Q: The target is a TIL domain containing protein from Ixodidae, the hard ticks: MWTMRCEQCALVLLMIFAAPGAQYVEYRLQCDSNEVRVWSYLPRLDRFCKPWLTLGTELFMYRWCLCKEGYVRNAWGDCISIRECMSCANERHADFNACSTACPLVCGKPEPQSCTRQCEAGCACAPGYILDPWGKMPCIPAATCPPKCPRYSSFQLCTSNCEPKCNGPLENICVMTCDNGACVCWPGFYTVFSNGKKHCVPPNQCPRMQ

The starting design is a 69-residue minibinder: RRKVIIMTKELFKEFMDEQEEKFSYIFVFAIEKDGDKLKVDIEFESDLASDEDFDEFIEEIEEYIEKNK

In silico complex, binder last:
């Protein structure tokens, strides 16, 4: 339900139209190789391969770089060719990703602690969906079977860089990322990393660090 | 061939979740926001789908919209 009634999207659209010269827009000095720059003074919405699987934060982002002819955006906002888009047309709840993880999240299984950085091109579960290890490994709603999260945490589709961290600095700017999700500590618990593993502890159990 | 349909994102997702497997060969959608609804511009690649397939898809999505007014 994250993106179905997007007040933030409506607020962004109002600010774009109501404030001459002031706009919330994605800006880059240079578009990627599969993109062309919009040279008008207003940014534009782009086209998507599977908009019904695309979160509203991505679907309604106004952009200065649009996919070039023959390309559309995937569920992660990356430009893919129409042939790549069609290669996953029969993959339910999935979209083409030219650089997906080699270690996707799996229903009922722990988050991978380490994974190669090798990109896997192919059909990957769209944001909000997870692999079901039973049967033919379909993509199912993550809410029905999230990954196994560590003690004191739960799976969230959207995560923030402002999660409380033991001995970590307070972030001045909080960024919400909605991708394929992650385990997030419960309210009142702090994130700590030990031996490369994420844990959630109550504040009185944060290790003393320099 | 092109067709423009107006519907909510929720209804569009429900329809596609039910029908995607049946119509997987209909594959290019341009989406614009139209107030609190979506303007869905439905295109197909003639090399991958027939005109009959397109007509069936349009008929089914329009029936779905009417049924869920």
């Amino acid at each position: 339900m994250w993106t179905m009634r997007c007040e933030q999207c409506a607020l962004v659209l109002l600010m774009i139209f109501a404030a001459p010269g002031a706009q919330y827009v994605e800006y880059r000095l240079q578009c990627d190789s599969n993109e062309v720059r919009v040279w008008s003074y207003l940014p534009r919405l782009d086209r998507f391969c599977k908009p019904w699987l695309t979160l509203g934060t991505e679907l309604f982002m106004y952009r200065w770089c649009l996919c070039k002819e023959g390309y559309v955006r995937n569920a992660w906002g990356d430009c893919i060719s129409i042939r790549e888009c069609m290669s996953c047309a029969n993959e339910r709840h999935a979209d083409f990703n030219a650089c997906s993880t080699a270690c996707p999240l799996v229903c009922g299984k722990p988050e991978p602690q380490s994974c190669t950085r090798q990109c896997e091109a192919g059909c990957a579960c769209a944001p909000g969906y997870i692999l079901d290890p039973w049967g033919k490994m379909p993509c199912i709603p993550a809410a029905t079977c999230p990954p196994k999260c560590p003690r004191y945490s739960s799976f969230q589709l959207c995560t923030s860089n402002c999660e409380p961290k033991c001995n970590g600095p307070l972030e001045n700017i909080c960024v919400m990322t909605c991708d394929n999700g992650a385990c997030v500590c419960w309210p009142g618990f702090y994130t700590v990393f030990s031996n490369g593993k994420k844990h959630c502890v109550p504040p009185n159990q944060c290790p003393r660090m320099q | 061939r092109r067709k423009v349909i107006i519907m909510t994102k929720e209804l569009f997702k429900e329809f596609m979740d039910e029908q995607e497997e049946k119509f997987s060969y209909i594959f290019v959608f341009a989406i614009e926001k139209d107030g609190d609804k979506l303007k869905v511009d439905i295109e197909f690649e003639s090399d991958l789908a027939s005109d009959e397939d397109f007509d069936e898809f349009i008929e089914e999505i329009e029936e779905y919209i009417e049924k869920n007014k």

Where do they meet?

A: Every structure and binding effect here is predicted by computation, and none is measured in a laboratory. The binder's first helix lays F12, M16 and E20 against target W52, with E20 also forming a salt bridge to target K50. Along its second strand, F29, I31 and K33 cover a hydrophobic patch of target P51, W52, L59 and F60. Target R47 lies against binder V28 and A30 and pairs with E43 on the third strand.

Q: What do the mutations D17Y and K33D do in the first round?

A: They make a poorer predicted binder, so the start remains the reference, the best design so far. Binder D17 has a backbone hydrogen bond to target R92, and K33 rests on target F60. Aspartate lacks lysine's long hydrocarbon stem for covering a ring, but the variant cannot be placed reliably, and either mutation could be responsible.

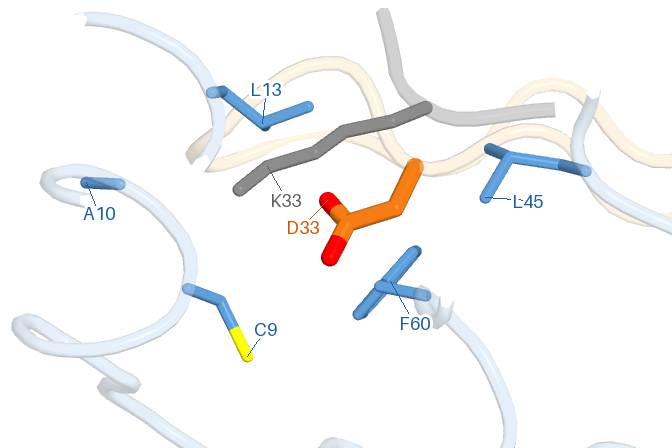
K33D overlaid on the earlier pose near target L45 and F60, with the old side chain gray, the new one orange and target residues blue. Dashes in these pictures mark polar contacts in a single prediction; some don't hold up in repeat predictions, and the text doesn't count them.

Q: What about S24K, in a binder loop?

A: Predicted binding is about the same. Serine grazes target A89, while lysine grazes M86. Elsewhere, binder I26, V28 and I31 gain packing on target M86, V72 and F60 respectively, and A30 leaves target R47. The reference keeps serine.

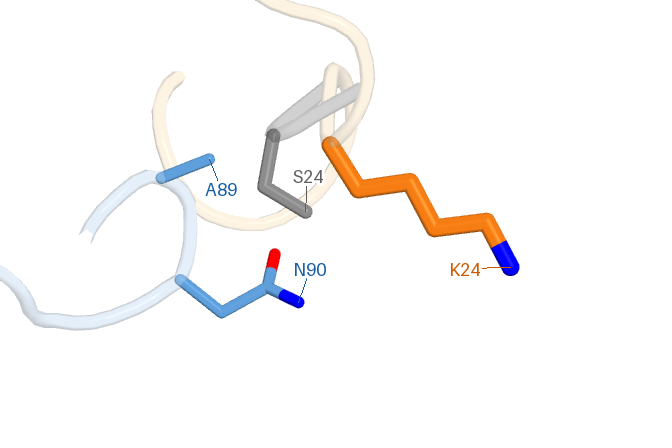
S24K beside target A89 and N90.

Q: And K9V with E10V, in the first helix?

A: The pair leaves predicted binding essentially unchanged and is dropped. Binder K9's hydrogen bond to the backbone of target T54 disappears, as does K13's to target Y129, suggesting that neither is crucial. Position 10 has no lasting contact either way.

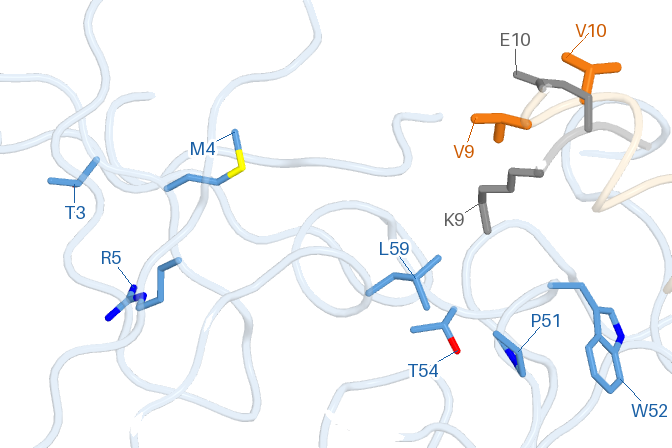
K9V and E10V with target residues including P51, W52 and T54.

Q: How does D17E with I31V fare?

A: This design is predicted to bind more tightly and becomes the reference. In the helix, E17 keeps the backbone hydrogen bond to target R92, and on the strand, the smaller V31 still sits on target P51 and L59. Binder I26 and V28 gain packing on target M86 and V72. The strand may settle more comfortably, but neither mutation can be credited alone.

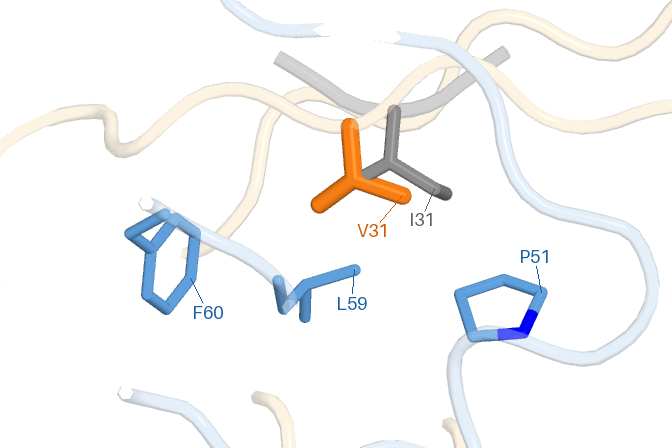
I31V among target P51, L59 and F60.

Q: What comes of A30Q on that strand?

A: It gives a better predicted binder and is carried forward. Alanine touches target R47, whereas glutamine lies against target L45. The longer, uncharged side chain probably reaches surface that a methyl group cannot.

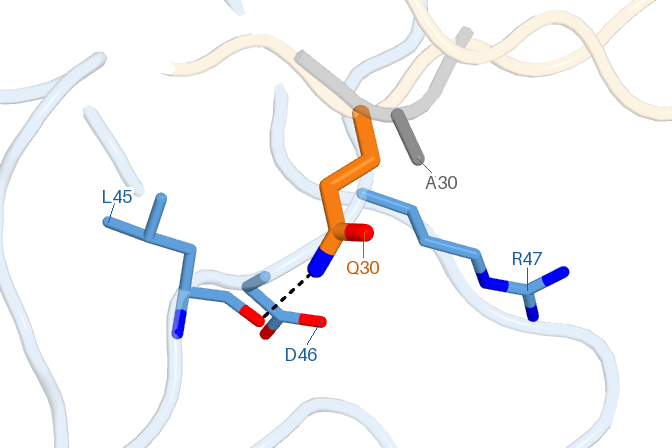
A30Q alongside target L45, D46 and R47.

Q: And V28L?

A: Predicted binding holds level, so valine stays. Binder V28 contacts both R47 and V72 on the target, while leucine, which branches farther from the backbone, keeps only R47. The extra carbon brings no evident benefit in that shape.

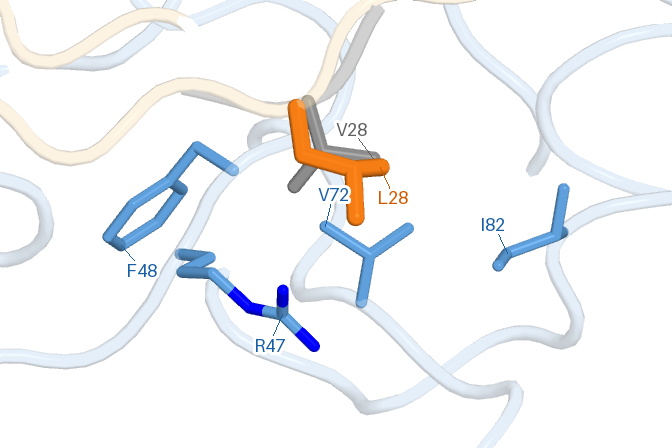
V28L with target R47, F48, V72 and I82.

Q: What happens with F23S, in the loop after the first helix?

A: The variant is predicted to bind more tightly, and S23 joins the reference. Both phenylalanine and serine only brush target N90, so the contacts do not explain the gain. A small polar residue might suit the loop's shape or exposure better than an aromatic ring.

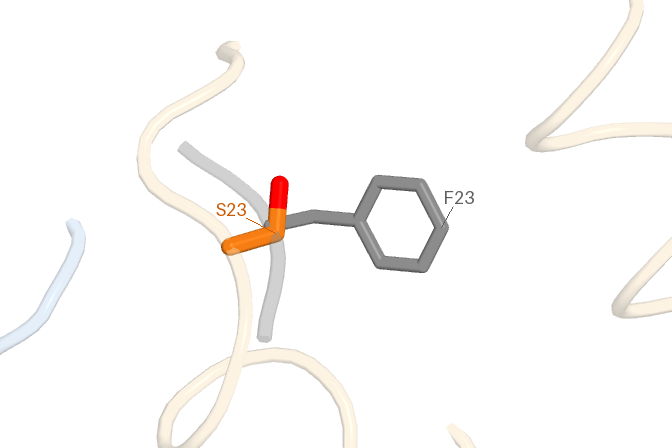
F23S, with no target residue near enough to draw.

Q: How about F27H together with Q30K?

A: That is a poorer predicted binder, and both are discarded. In the loop, binder F27's faint contact with target C49 vanishes. Position 30 gives up its packing on target L45 and puts a positive charge near target R44, although binder E32 picks up L45. Repulsion is a plausible cause, but it cannot be separated from the histidine's effect.

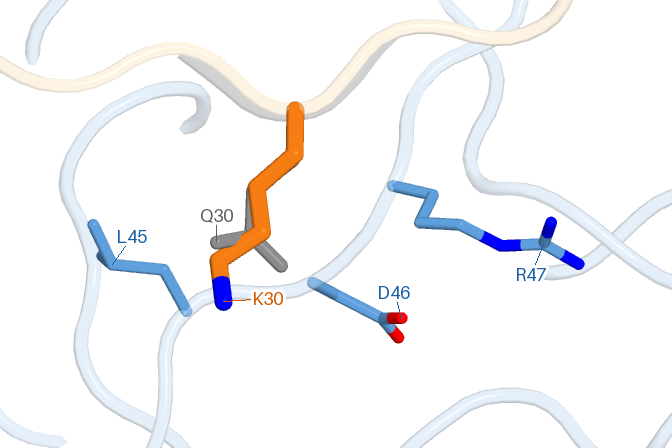
Q30K near target L45, D46 and R47.

Q: What do E17R and E20L do in the helix?

A: The design is predicted to bind far more weakly, with no dependable placement on the target. In the current reference, binder E17 forms a salt bridge with target R92 and a hydrogen bond to H93. Binder E20 pairs with target K50 and both hydrogen-bonds to and lies against W52. Arginine would face a like charge, and leucine can make neither polar interaction, which probably explains the loss. Both glutamates stay.

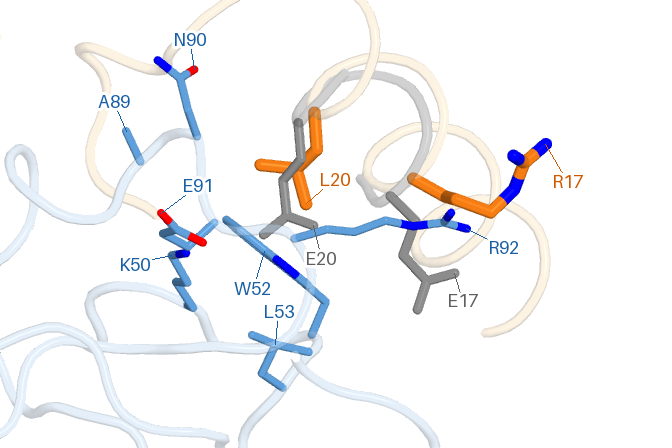
E17R and E20L with target residues including K50, W52 and R92.

Q: And M16L, in the same helix?

A: It makes a far poorer predicted binder and is rejected. Binder M16 lies against target W52, while the leucine variant has no reliable bound arrangement. Hydrophobicity alone seems insufficient: flexible, unbranched methionine may fit the indole ring in a way that leucine cannot.

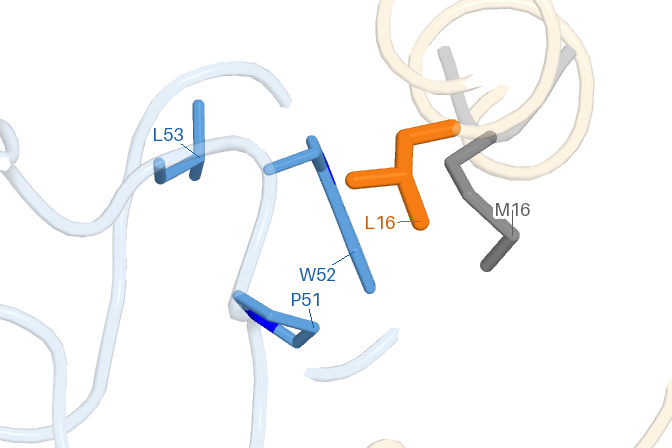
M16L overlaid on the earlier pose beside target P51, W52 and L53.

Q: What follows from E32K, on the second strand?

A: There is no clear change in predicted binding, and E32 remains. Glutamate skims target L45 and F60. Lysine settles against L45, and binder Q30 gains a hydrogen bond to that residue's backbone. This position appears to tolerate either charge.

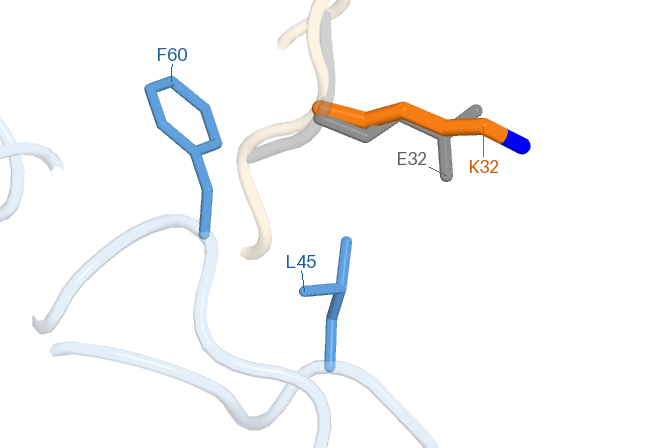
E32K next to target L45 and F60.

Q: And E43K, on the third strand?

A: This variant is predicted to bind much more weakly, so E43 is retained. The salt bridge to target R47 is lost, and lysine finds no stable partner. The binder also shifts, and its Q30 comes off target L45. As a single mutation, this is good evidence that the charge pair helps position the strands.

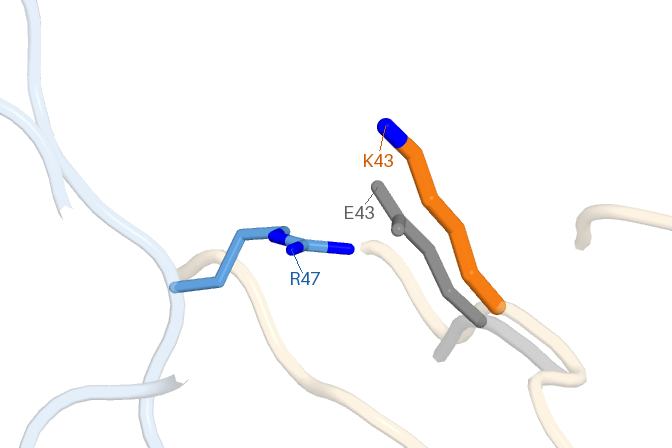
E43K with target R47.

Q: How does S24K behave on the present reference?

A: It is neither a better nor a poorer predicted binder, and is left out. Either residue makes only glancing contact with target N90. Binder E21 gains packing against target R92, without apparent benefit.

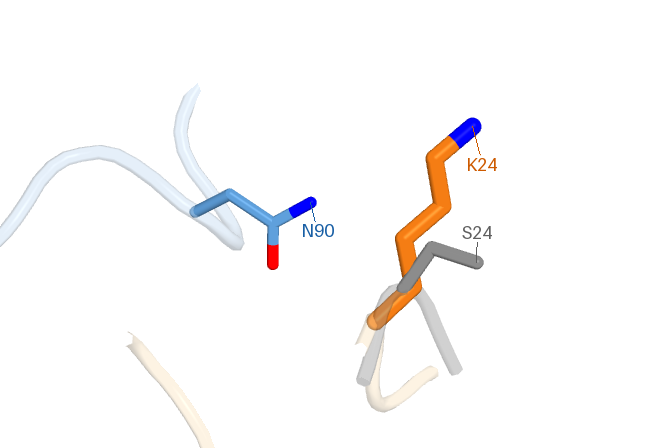
S24K near target N90.

Q: What about M16W with E21D?

A: Together they yield a much poorer predicted binder, and the reference stands. Binder M16 normally meets target W52, and E21 forms a salt bridge with target R92, but the variant has no trustworthy pose. Tryptophan may crowd W52, and the shorter aspartate may struggle to reach R92. The earlier M16L result makes position 16 a suspect without clearing E21D.

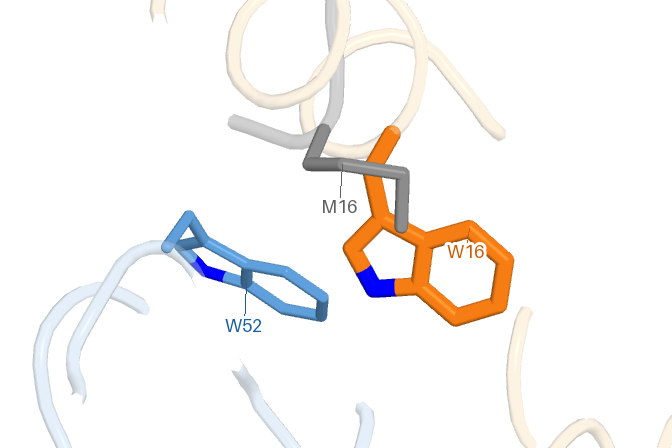
M16W beside target W52.

Q: What does the round with S23Y and S24K show?

A: Binding is predicted to be far weaker, so both serines stay. Each lightly touches target N90 in the reference. Afterwards, Y23 has no persistent contact and K24 just reaches target A89 and N90, which hardly explains so large a loss. Since S24K alone is neutral and F23S helps, an aromatic residue at binder position 23 is the likelier problem.

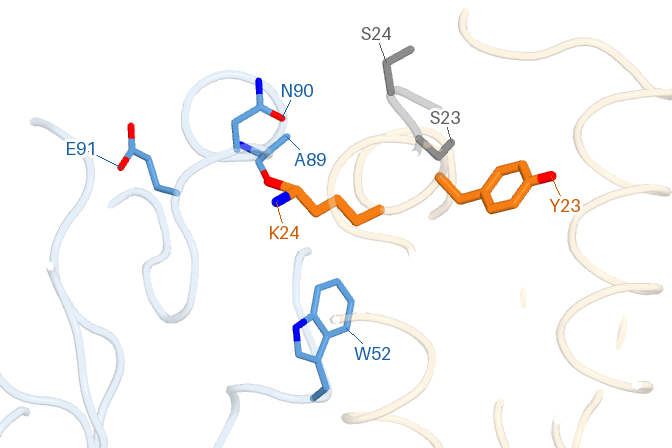
S23Y and S24K near target W52, A89, N90 and E91, with the old binder overlaid on the new pose.

Q: And E17A with E20W?

A: This pair is predicted to bind far more weakly and is not kept. Binder A17 has only a backbone hydrogen bond to target R92, replacing glutamate's salt bridge and its bond to H93. Binder W20 merely grazes R92, giving up the interactions with target K50 and W52. Binder K13 also loses target W52 and Y129. Acidic side chains again seem to suit this basic patch, though their separate shares are unknown.

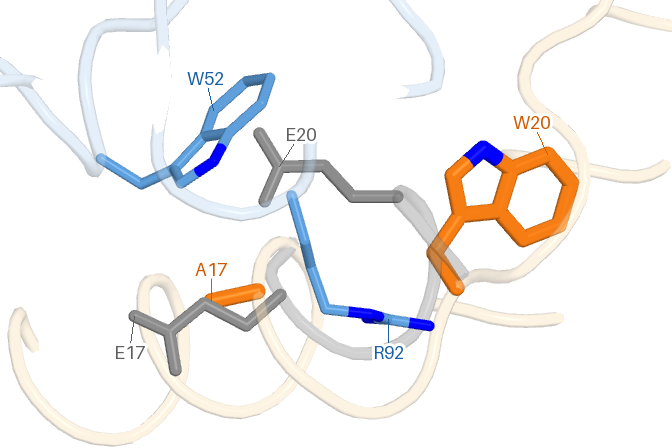
E17A and E20W by target W52 and R92, with the old binder overlaid on the new pose.

Q: How do Y25L and V28I turn out?

A: The result is a better predicted binder and the new reference. Loop position 25 has no steady hold on the target with either residue. On the strand, I28 keeps valine's contacts with target R47 and V72 and adds I82, which binder E45 now touches too. Isoleucine extends valine while preserving its branch near the backbone, which may explain why it covers this patch better than leucine. A contribution from Y25L remains possible.

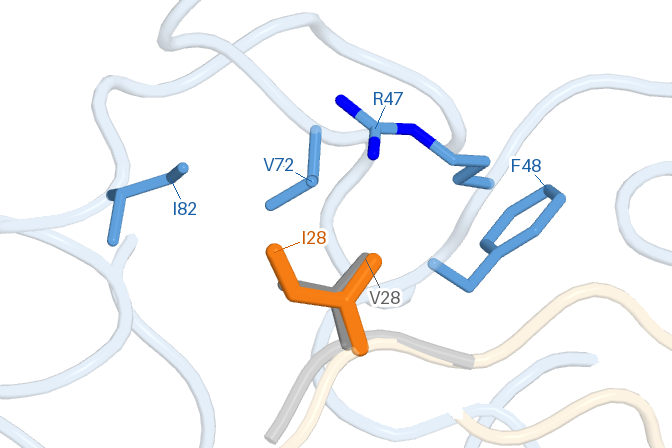
V28I among target R47, F48, V72 and I82.

Q: What about L11T with S24K?

A: Predicted binding is much the same, and neither is adopted. Helix position 11 makes no consistent target contact before or after. Binder S24 now has a backbone hydrogen bond to target N90, which fades to a light touch with lysine, at little apparent cost.

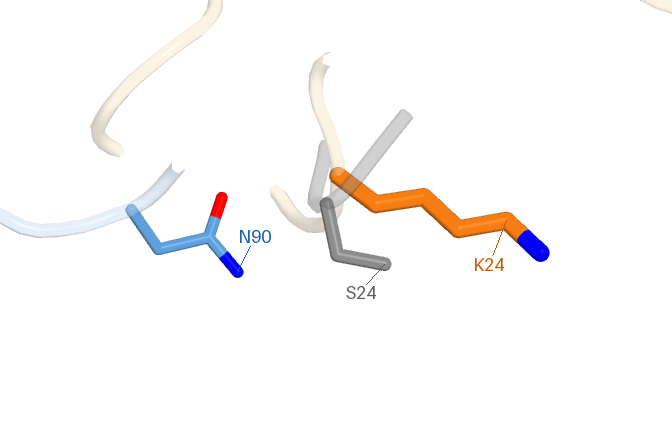
S24K alongside target N90.

Q: Which design is best overall?

A: The one carrying D17E, F23S, Y25L, V28I, A30Q and I31V. It is a far better predicted binder than the start, with a confidently modelled interface.

Its sequence is: RRKVIIMTKELFKEFMEEQEEKSSLIFIFQVEKDGDKLKVDIEFESDLASDEDFDEFIEEIEEYIEKNK

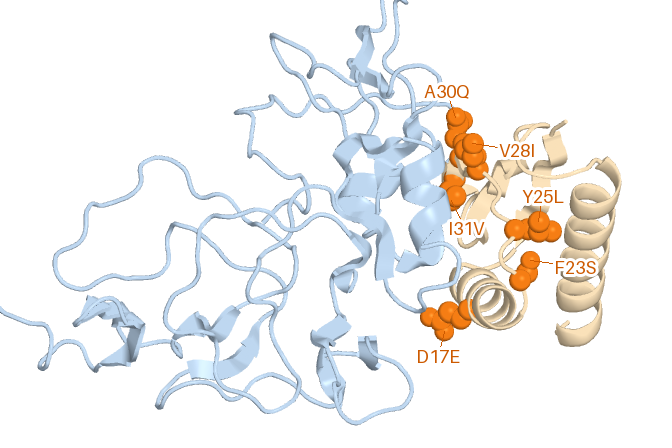
The whole final complex, with the target pale blue, the binder pale orange and side chains that differ from the start as orange spheres.

Q: So what does this target want from a binder?

A: The predictions favor a helix that fits closely around target W52, using binder F12, K13 and M16, with methionine preferred to leucine. They also favor glutamates facing the target's basic residues: binder E17 and E21 at R92, E20 at K50, and E43 at R47.

On the second strand, they favor I28 against target R47, V72 and I82, uncharged Q30 against L45, and compact V31 against P51, L59 and F60. Binder F29, never varied, covers target P51 and W52 and pairs backbone to backbone with F48. Binder K33 and L38 add packing on target F60, and I26 and L48 on M86.

In the binder's loop, serine is favored over an aromatic residue at position 23, while positions 9, 10, 11, 24 and 32 tolerate the mutations tried. The predictions argue most directly against leucine at 16 and lysine at 43. Paired mutations also caution against tryptophan at 16, removing the acids at 17 and 20, and placing a positive charge at 30, near target R44.